Mutating a minibinder against a Vibrionales outer membrane protein

A tryptophan on a beta strand stands out in this binding site, which otherwise consists largely of a helix rich in leucine, alanine and threonine. The target is an outer membrane protein beta-barrel domain-containing protein from Vibrionales, and the binder has 76 residues and three helices. All structures and mutation effects here come from computation, not from measurement.

Target sequence: MNITSKRILALTTLATLAASGQVLAEGRNNSIEAGATFVGGNEMFALGYSRDLGNNIVTGGGVFFGDNAVDMSESNDQDAWGMYANVGYRFEIAEFDIIPKIGLNYFNADVDIKSGEHSGESMNIDNIYASIGGTVNWRMVGLTVDYGKINDSAINPMTNKKFEEDVVRATLSFNF

Starting binder: SPYIDGLFDFQKRTYRRVRDSSGDPDDRAFLNRLLKSTDDAQAEARAAGGDLEKAAAIKHDQAFSNGIAIALYDSQ

Structure prediction before any mutation:
């Protein structure tokens, strides 16, 4: 399935999740979020949802995907995706909610090299990594930043190095 | 609820469009399974007899489940 089709499925599914969650909402307990996961600085589109369980414990999760998450100097076909789940605790400080969070993430990438010396070679990454971060909410708008690190045994043929990358996620949220 | 039915219908229309534009038989089979699951959940939500909160909970859980299925399918 191509990247455009994956984005359409994810956006549609997330939109219906958020819309049905709005019917269930009690104050601003729900959030939808969109932004990016940067794997070694390479942007992947991210979509997520979170909810306060009614006790200031905020749980959430989402998906991220792209076709250029892994650095390649040659022409390639890339299918990269991931998912995340997190938990945090809401602190109300003045007009803000401050929500420190920890998370677990899954990253998968399949890269098929199409040109140059390594044409026909492939690389596969399949990794679970932890993350730490937080959300700051002001009324209906929020910003989340999370940090983690992937350390995988897969070798990139272009660099002859293991796949080891810092992963930063930054999302904007609508709270409802 | 027409509200919740509308959400189901929107989701199914989009899934059908992606399915119908795909030439990959595995993708088409996967989307047919999502559509079947979505249809079953819609029937359950209709059976809630106009209870908006019950119908919304069914739709919410179904959307979450479909999101997981999409992520798992992409892992293959």
């Amino acid at each position: 399935m191509n990247i455009t089709s994956k984005r359409i499925l994810a956006l549609t599914t997330l939109a219906t999740l958020a819309a049905s969650g709005q019917v269930l909402a009690e104050g601003r307990n729900n959030s939808i979020e969109a932004g990016a996961t940067f794997v070694g600085g390479n942007e992947m589109f991210a979509l997520g949802y979170s909810r306060d369980l009614g006790n200031n414990i905020v749980t959430g999760g989402g998906v991220f995907f792209g076709d250029n998450a892994v650095d390649m100097s040659e022409s390639n076909d890339q299918d990269a995706w991931g998912m995340y789940a997190n938990v945090g605790y809401r602190f109300e400080i003045a007009e803000f909610d401050i929500i420190p969070k920890i998370g677990l993430n899954y990253f998968n990438a399949d890269v098929d090299i199409k040109s140059g010396e390594h044409s026909g070679e492939s690389m596969n990454i399949d990794n679970i990594y932890a993350s730490i971060g937080g959300t700051v909410n002001w009324r209906m708008v929020g910003l989340t930043v999370d940090y983690g690190k992937i350390n995988d045994s897969a070798i990139n043929p272009m660099t002859n190095k293991k796949f080891e990358e810092d992963v930063v996620r930054a999302t904007l949220s609508f709270n409802f | 609820s027409p509200y919740i039915d509308g959400l189901f219908d929107f989701q199914k229309r989009t899934y059908r469009r992606v399915r119908d534009s795909s030439g990959d038989p595995d993708d088409r089979a996967f989307l047919n399974r999502l559509l079947k699951s979505t249809d079953d959940a819609q029937a359950e939500a209709r059976a809630a007899g106009g209870d908006l909160e019950k119908a919304a909970a069914i739709k919410h859980d179904q959307a979450f489940s479909n999101g997981i299925a999409i992520a798992l399918y992409d892992s293959q």

Each candidate is made by mutating the incumbent, the best binder so far, and is compared with it.

1. E53R leaves computed binding about level. On binder helix 3, the glutamate only grazes target Leu24, whereas arginine hydrogen-bonds to the target's Val23 backbone and forms a salt bridge with its Glu26. Such exposed polar contacts may gain little over contact with water. The start remains the incumbent.

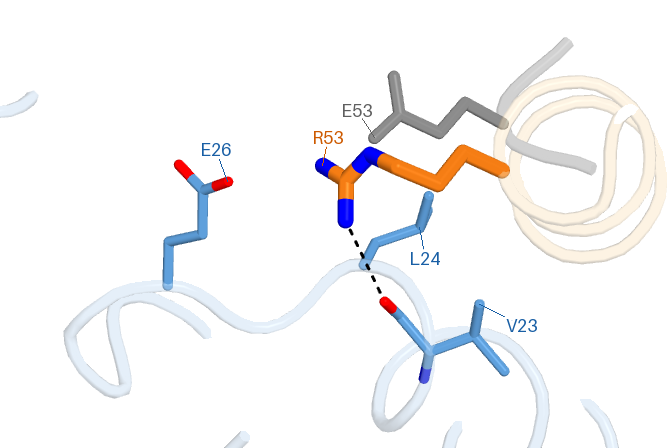
E53R beside target Val23, Leu24 and Glu26, with the old side chain gray, the new one orange and target residues blue. Only one of the repeated predictions is pictured each time, with dashes for its possible hydrogen bonds; the text counts only contacts that most of the models share.

2. S75D is predicted to be harmless but brings no gain, and is not kept. Serine in the binder's tail has no steady partner, and aspartate merely brushes target Met1. Changes elsewhere may cancel: binder Ala71 gains a backbone hydrogen bond to target Lys6, while binder His60 loses its bond to target Tyr49.

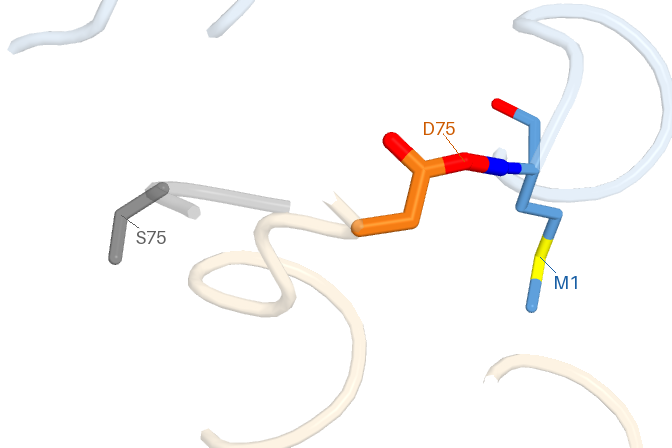
S75D near target Met1, with the old binder laid onto the new pose.

3. With A56L, I70V and D74N, computed binding goes down. In the incumbent, Ala56 rests on target Val23 and Leu24, Ile70 on target Leu9, and Asp74 on target Lys6 and Trp81. The candidate cannot be placed reliably on the target, so its contacts cannot show which mutation is responsible.

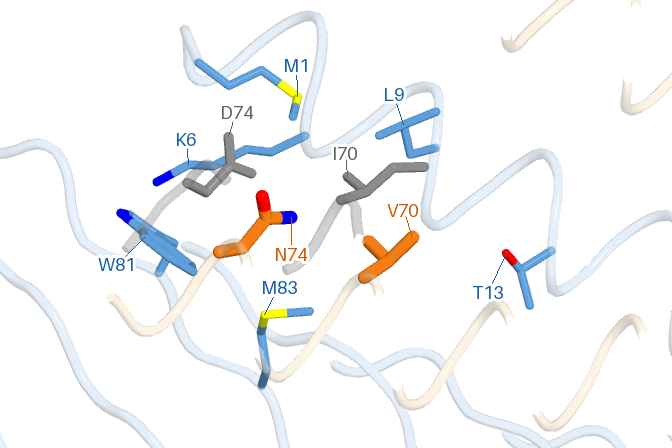
D74N and I70V, with target residues including Lys6, Leu9 and Trp81.

4. A56F alone is predicted to be harmful. Again no dependable binding arrangement emerges. Alanine's methyl group already reaches target Val23 and Leu24, so a phenyl ring probably crowds these neighbors even though they are hydrophobic.

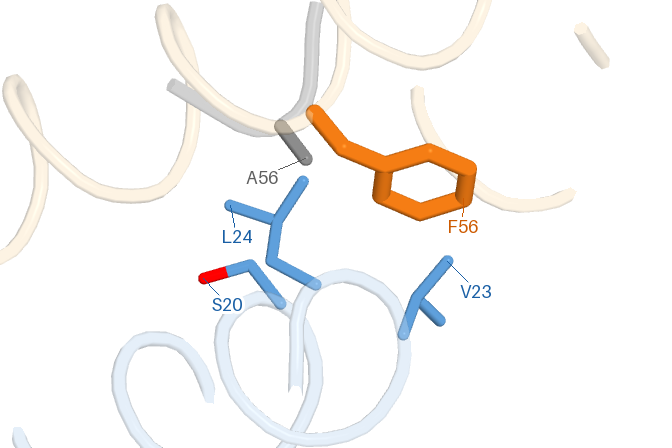
A56F beside target Ser20, Val23 and Leu24.

5. E53R, K59A and L72A together send computed binding up. Binder Arg53 bonds to the target's Val23 backbone and lies against its Leu24. Ala59 gives up lysine's hydrogen bond to target Thr16, and binder position 72 has no steady partner before or after. Binder His60 gains hydrogen bonds to the target's Ser20 and Leu17 backbone. Trimming the lysine may let the helices settle together, but no mutation can take sole credit, and E53R alone is neutral. All three carry forward.

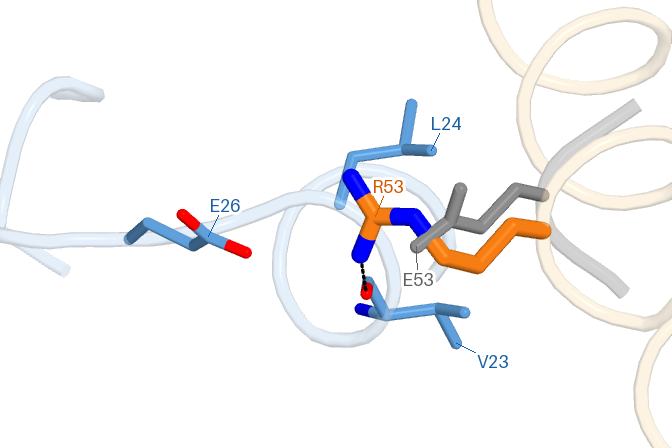
E53R with target Val23, Leu24 and Glu26.

6. Q76N makes no real difference to computed binding. Neither amide holds a steady target contact from the binder's last position. Although binder Phe30 picks up target Met1, the incumbent stays.

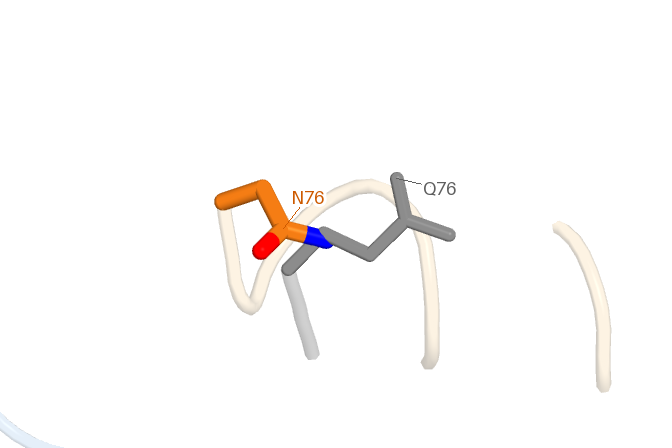
Q76N, with no target residue close enough to draw.

7. With D74P, computed binding goes up sharply. The aspartate lies against target Lys6, whereas proline makes a backbone-to-backbone hydrogen bond with target Met1, which binder Phe30 also meets. Binder Ala71 trades target Met83 for Val63 and bonds through its backbone to target Lys6. Proline restricts backbone rotation and plausibly holds the tail in a shape suited to these contacts. This candidate becomes the incumbent.

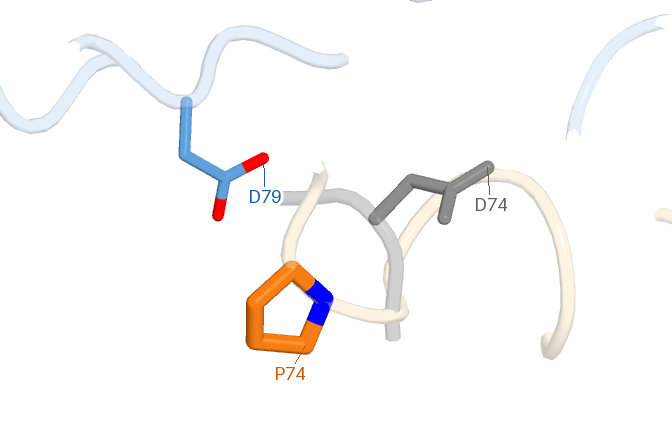
D74P near target Asp79, with the old binder laid onto the new pose.

8. F30I, A63S and Q76R are predicted to be harmful as a set. Binder Ile30 keeps little of the phenyl ring's contact with target Met1. Binder Ser63 adds a hydrogen bond to target Thr16, and position 76 leaves target Asp77 for a backbone bond with target Met1. Lost packing, or a hydroxyl beside target Leu17, may outweigh the new bonds.

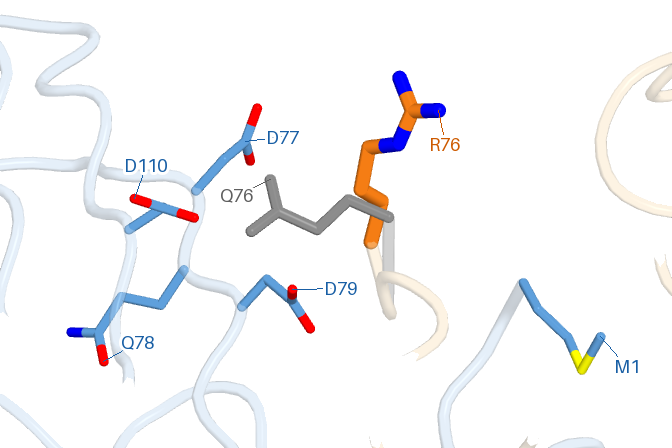
Q76R among target Met1, Asp77, Gln78, Asp79 and Asp110.

9. G67L is predicted to be helpful. Glycine on binder helix 3 scarcely reaches target Thr13 and Val63, while leucine packs against both and against target Ala10. It appears to fill a hollow between the target's helix and sheet, which would explain a gain despite hydrogen bonds lost elsewhere. Leu67 joins the incumbent.

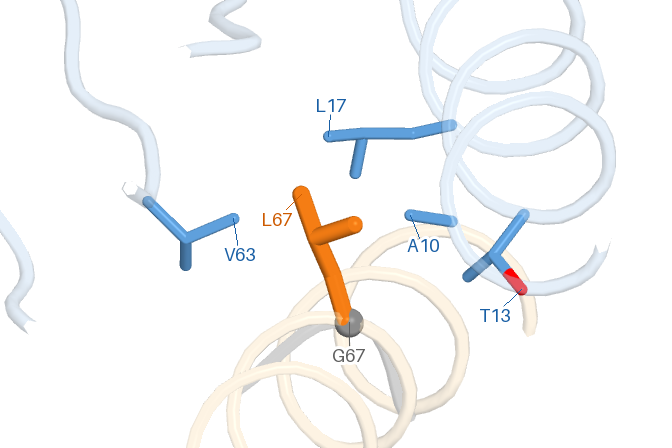
G67L among target Ala10, Thr13, Leu17 and Val63.

10. T14H, A72R and P74N drive computed binding far down. Binder His14 adds target Ile8, Arg72 loses the contact alanine now has with target Trp81, and Asn74 exchanges the bond to target Met1 for contacts with target Lys6 and Tyr106. The binder shifts, and its helix 1 lets go of target Thr16. Given candidate 7, losing proline is a likely contributor, though it is not isolated here.

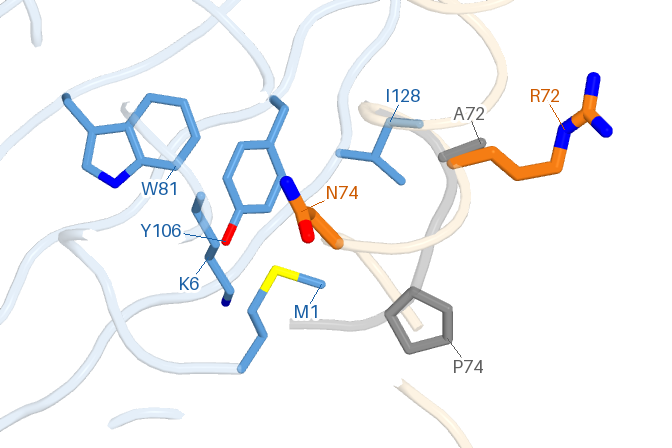
P74N and A72R near target Met1, Lys6, Trp81, Tyr106 and Ile128, with the old binder laid onto the new pose.

11. L7Y, A56Y and L67T are predicted to be very harmful. Binder Tyr7 loses target Ala19, and Thr67 retains only target Val63. Binder Tyr56 swaps target Val23 for Ser20, while its neighbors Leu52 and Ala57 come away from target Val23 and Leu24. Crowding at 56 and an underfilled hollow at 67 would both fit earlier results.

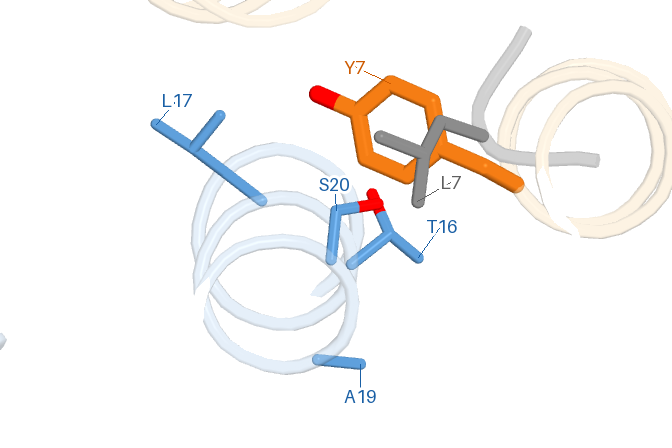
L7Y beside target Thr16, Leu17, Ala19 and Ser20.

12. After L52E, A72M and Q76N, computed binding holds steady, and the incumbent stays. Binder Glu52 still leans on target Val23, presumably through its carbon stem, and Met72 still meets target Trp81. Binder Asn76 drops the backbone bond to target Met1 with no evident net cost.

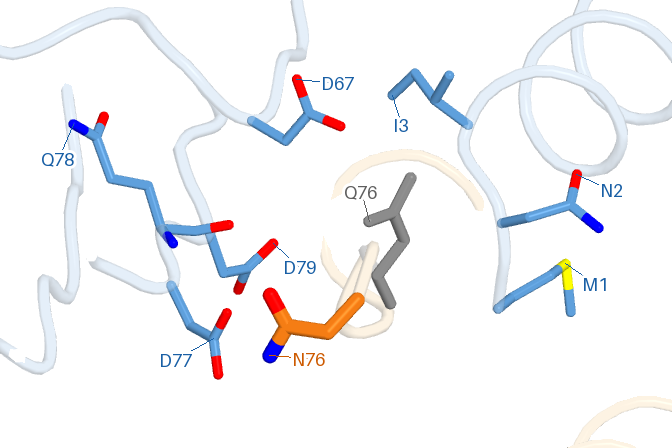
Q76N near target residues including Met1, Asp77, Gln78 and Asp79.

13. F10R, A56G and I70L are predicted to be neutral together and are not adopted. Binder Arg10 loosens contact with target Thr12 and Thr16, as Gly56 does with target Val23 and Leu24, while Leu70 keeps target Leu9. New backbone bonds, from binder Leu70 to target Lys6 and binder His60 to target Ser20, may compensate.

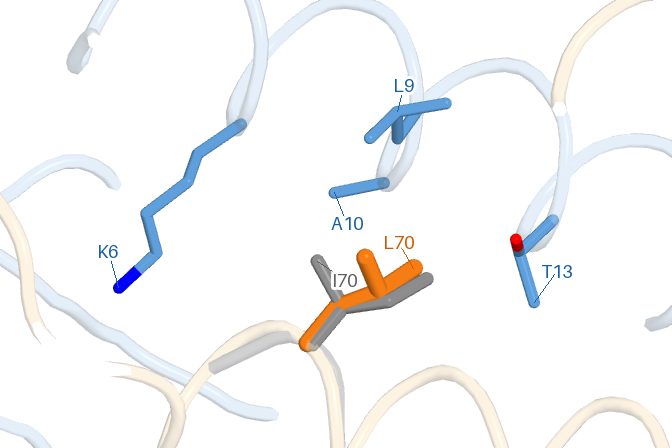
I70L beside target Lys6, Leu9, Ala10 and Thr13.

14. A63M is predicted to be harmless, without displacing the incumbent. Methionine extends alanine's contact with target Leu17 to target Thr13 and Thr16, but binder Leu7 and Phe10 lose the latter. The longer side chain seems only to redistribute packing.

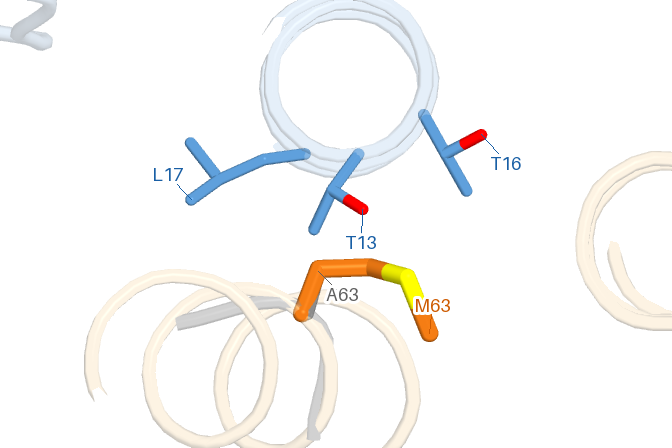
A63M beside target Thr13, Thr16 and Leu17.

15. For L67N, A72E and Y73M, computed binding goes down. Binder Asn67 bonds to the target's Ala10 backbone but loses its Val63, while binder Glu72 and Met73 preserve their predecessors' contacts. An amide in the largely nonpolar hollow may be costly, as may a charge against target Trp81.

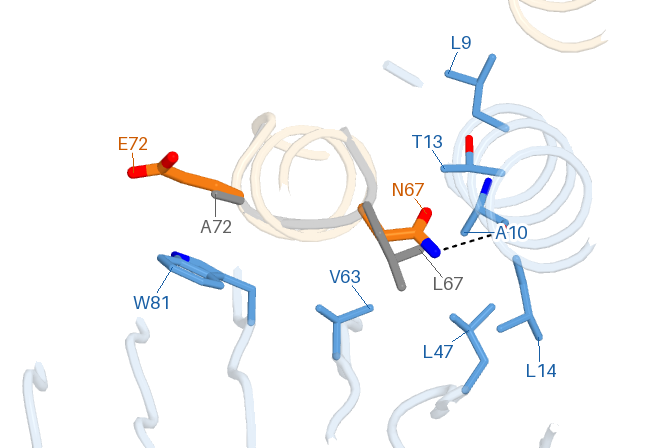
L67N and A72E, with target residues including Ala10, Thr13, Val63 and Trp81.

16. A71W takes computed binding steeply down. Tryptophan keeps alanine's contacts and adds target Trp81, Gly82 and Met83. However, binder Leu67, Ile70 and Ala72 lose their packing on target Val63, Lys6 and Trp81, respectively. The large ring probably wedges apart surfaces that already fit.

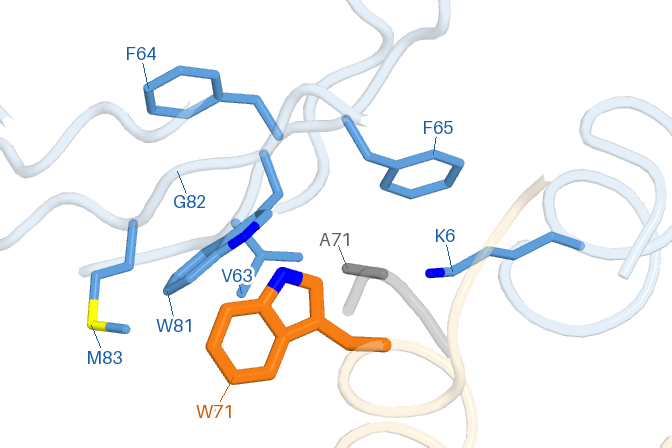
A71W among target residues including Lys6, Val63, Trp81 and Met83.

17. T14D, A59M and Q76N leave computed binding essentially unchanged and are not kept. Binder Asp14 adds a hydrogen bond to target Thr12, and Met59 settles on target Ser20. In a possible offset, binder Leu7 loses that serine, Tyr3 loses target Ala19 and Val23, and Asn76 only skims target Met1.

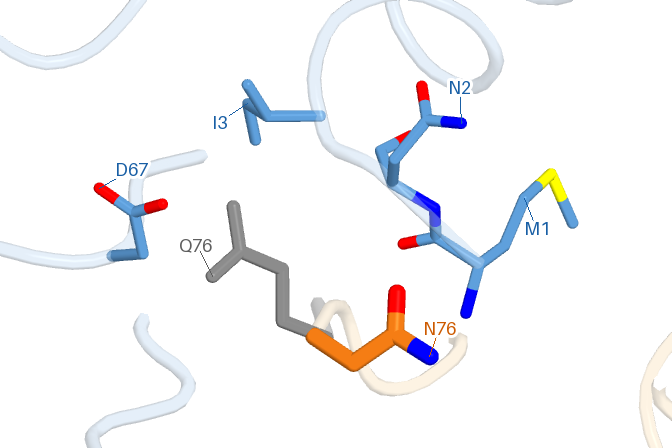
Q76N near target Met1, Asn2, Ile3 and Asp67.

The best design overall is candidate 9, which carries E53R, K59A, G67L, L72A and D74P. Its computed binding is far above that of the start, and its interface is predicted with confidence.

Final binder: SPYIDGLFDFQKRTYRRVRDSSGDPDDRAFLNRLLKSTDDAQAEARAAGGDLRKAAAIAHDQAFSNLIAIAAYPSQ

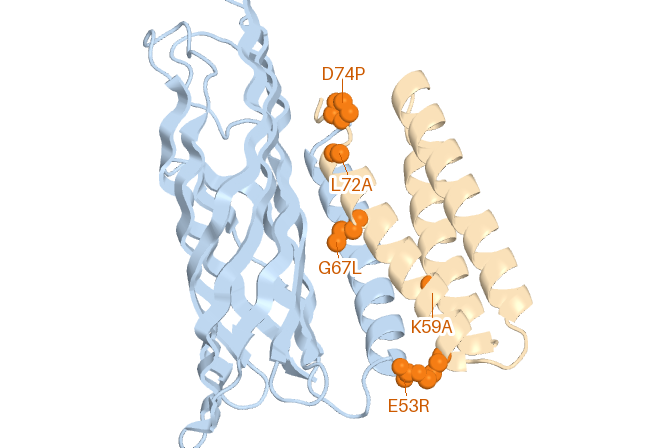
The final complex, with the target pale blue, the binder pale orange and side chains that differ from the start as orange spheres.

The predictions favor a binder that lines the target's N-terminal helix with mostly nonpolar side chains. Binder Leu7 and Phe10 cover the stretch from target Thr12 to Ser20, while binder Tyr15, Val18, Leu31 and Ile70 surround target Leu9. Binder Gln11, Tyr15 and His60 supply hydrogen bonds to target Thr16, Thr13 and Ser20. These roles rest mainly on modelled contacts. The clearest preferences, each isolated by a single mutation, are for a hydrophobic leucine at binder position 67, bridging the target's helix and its Val63, and for proline at 74, where the tail meets target Met1.

The predictions also favor small residues at binder positions 56 and 71, where aromatic rings are best avoided. Polar replacements for binder Leu67 and the removal of Pro74 look unfavorable too, though both occur only alongside other mutations. Binder positions 75 and 76 tolerate some variation, and an added hydrogen bond, salt bridge or larger contact patch does not by itself promise better computed binding, especially when neighboring residues lose their packing.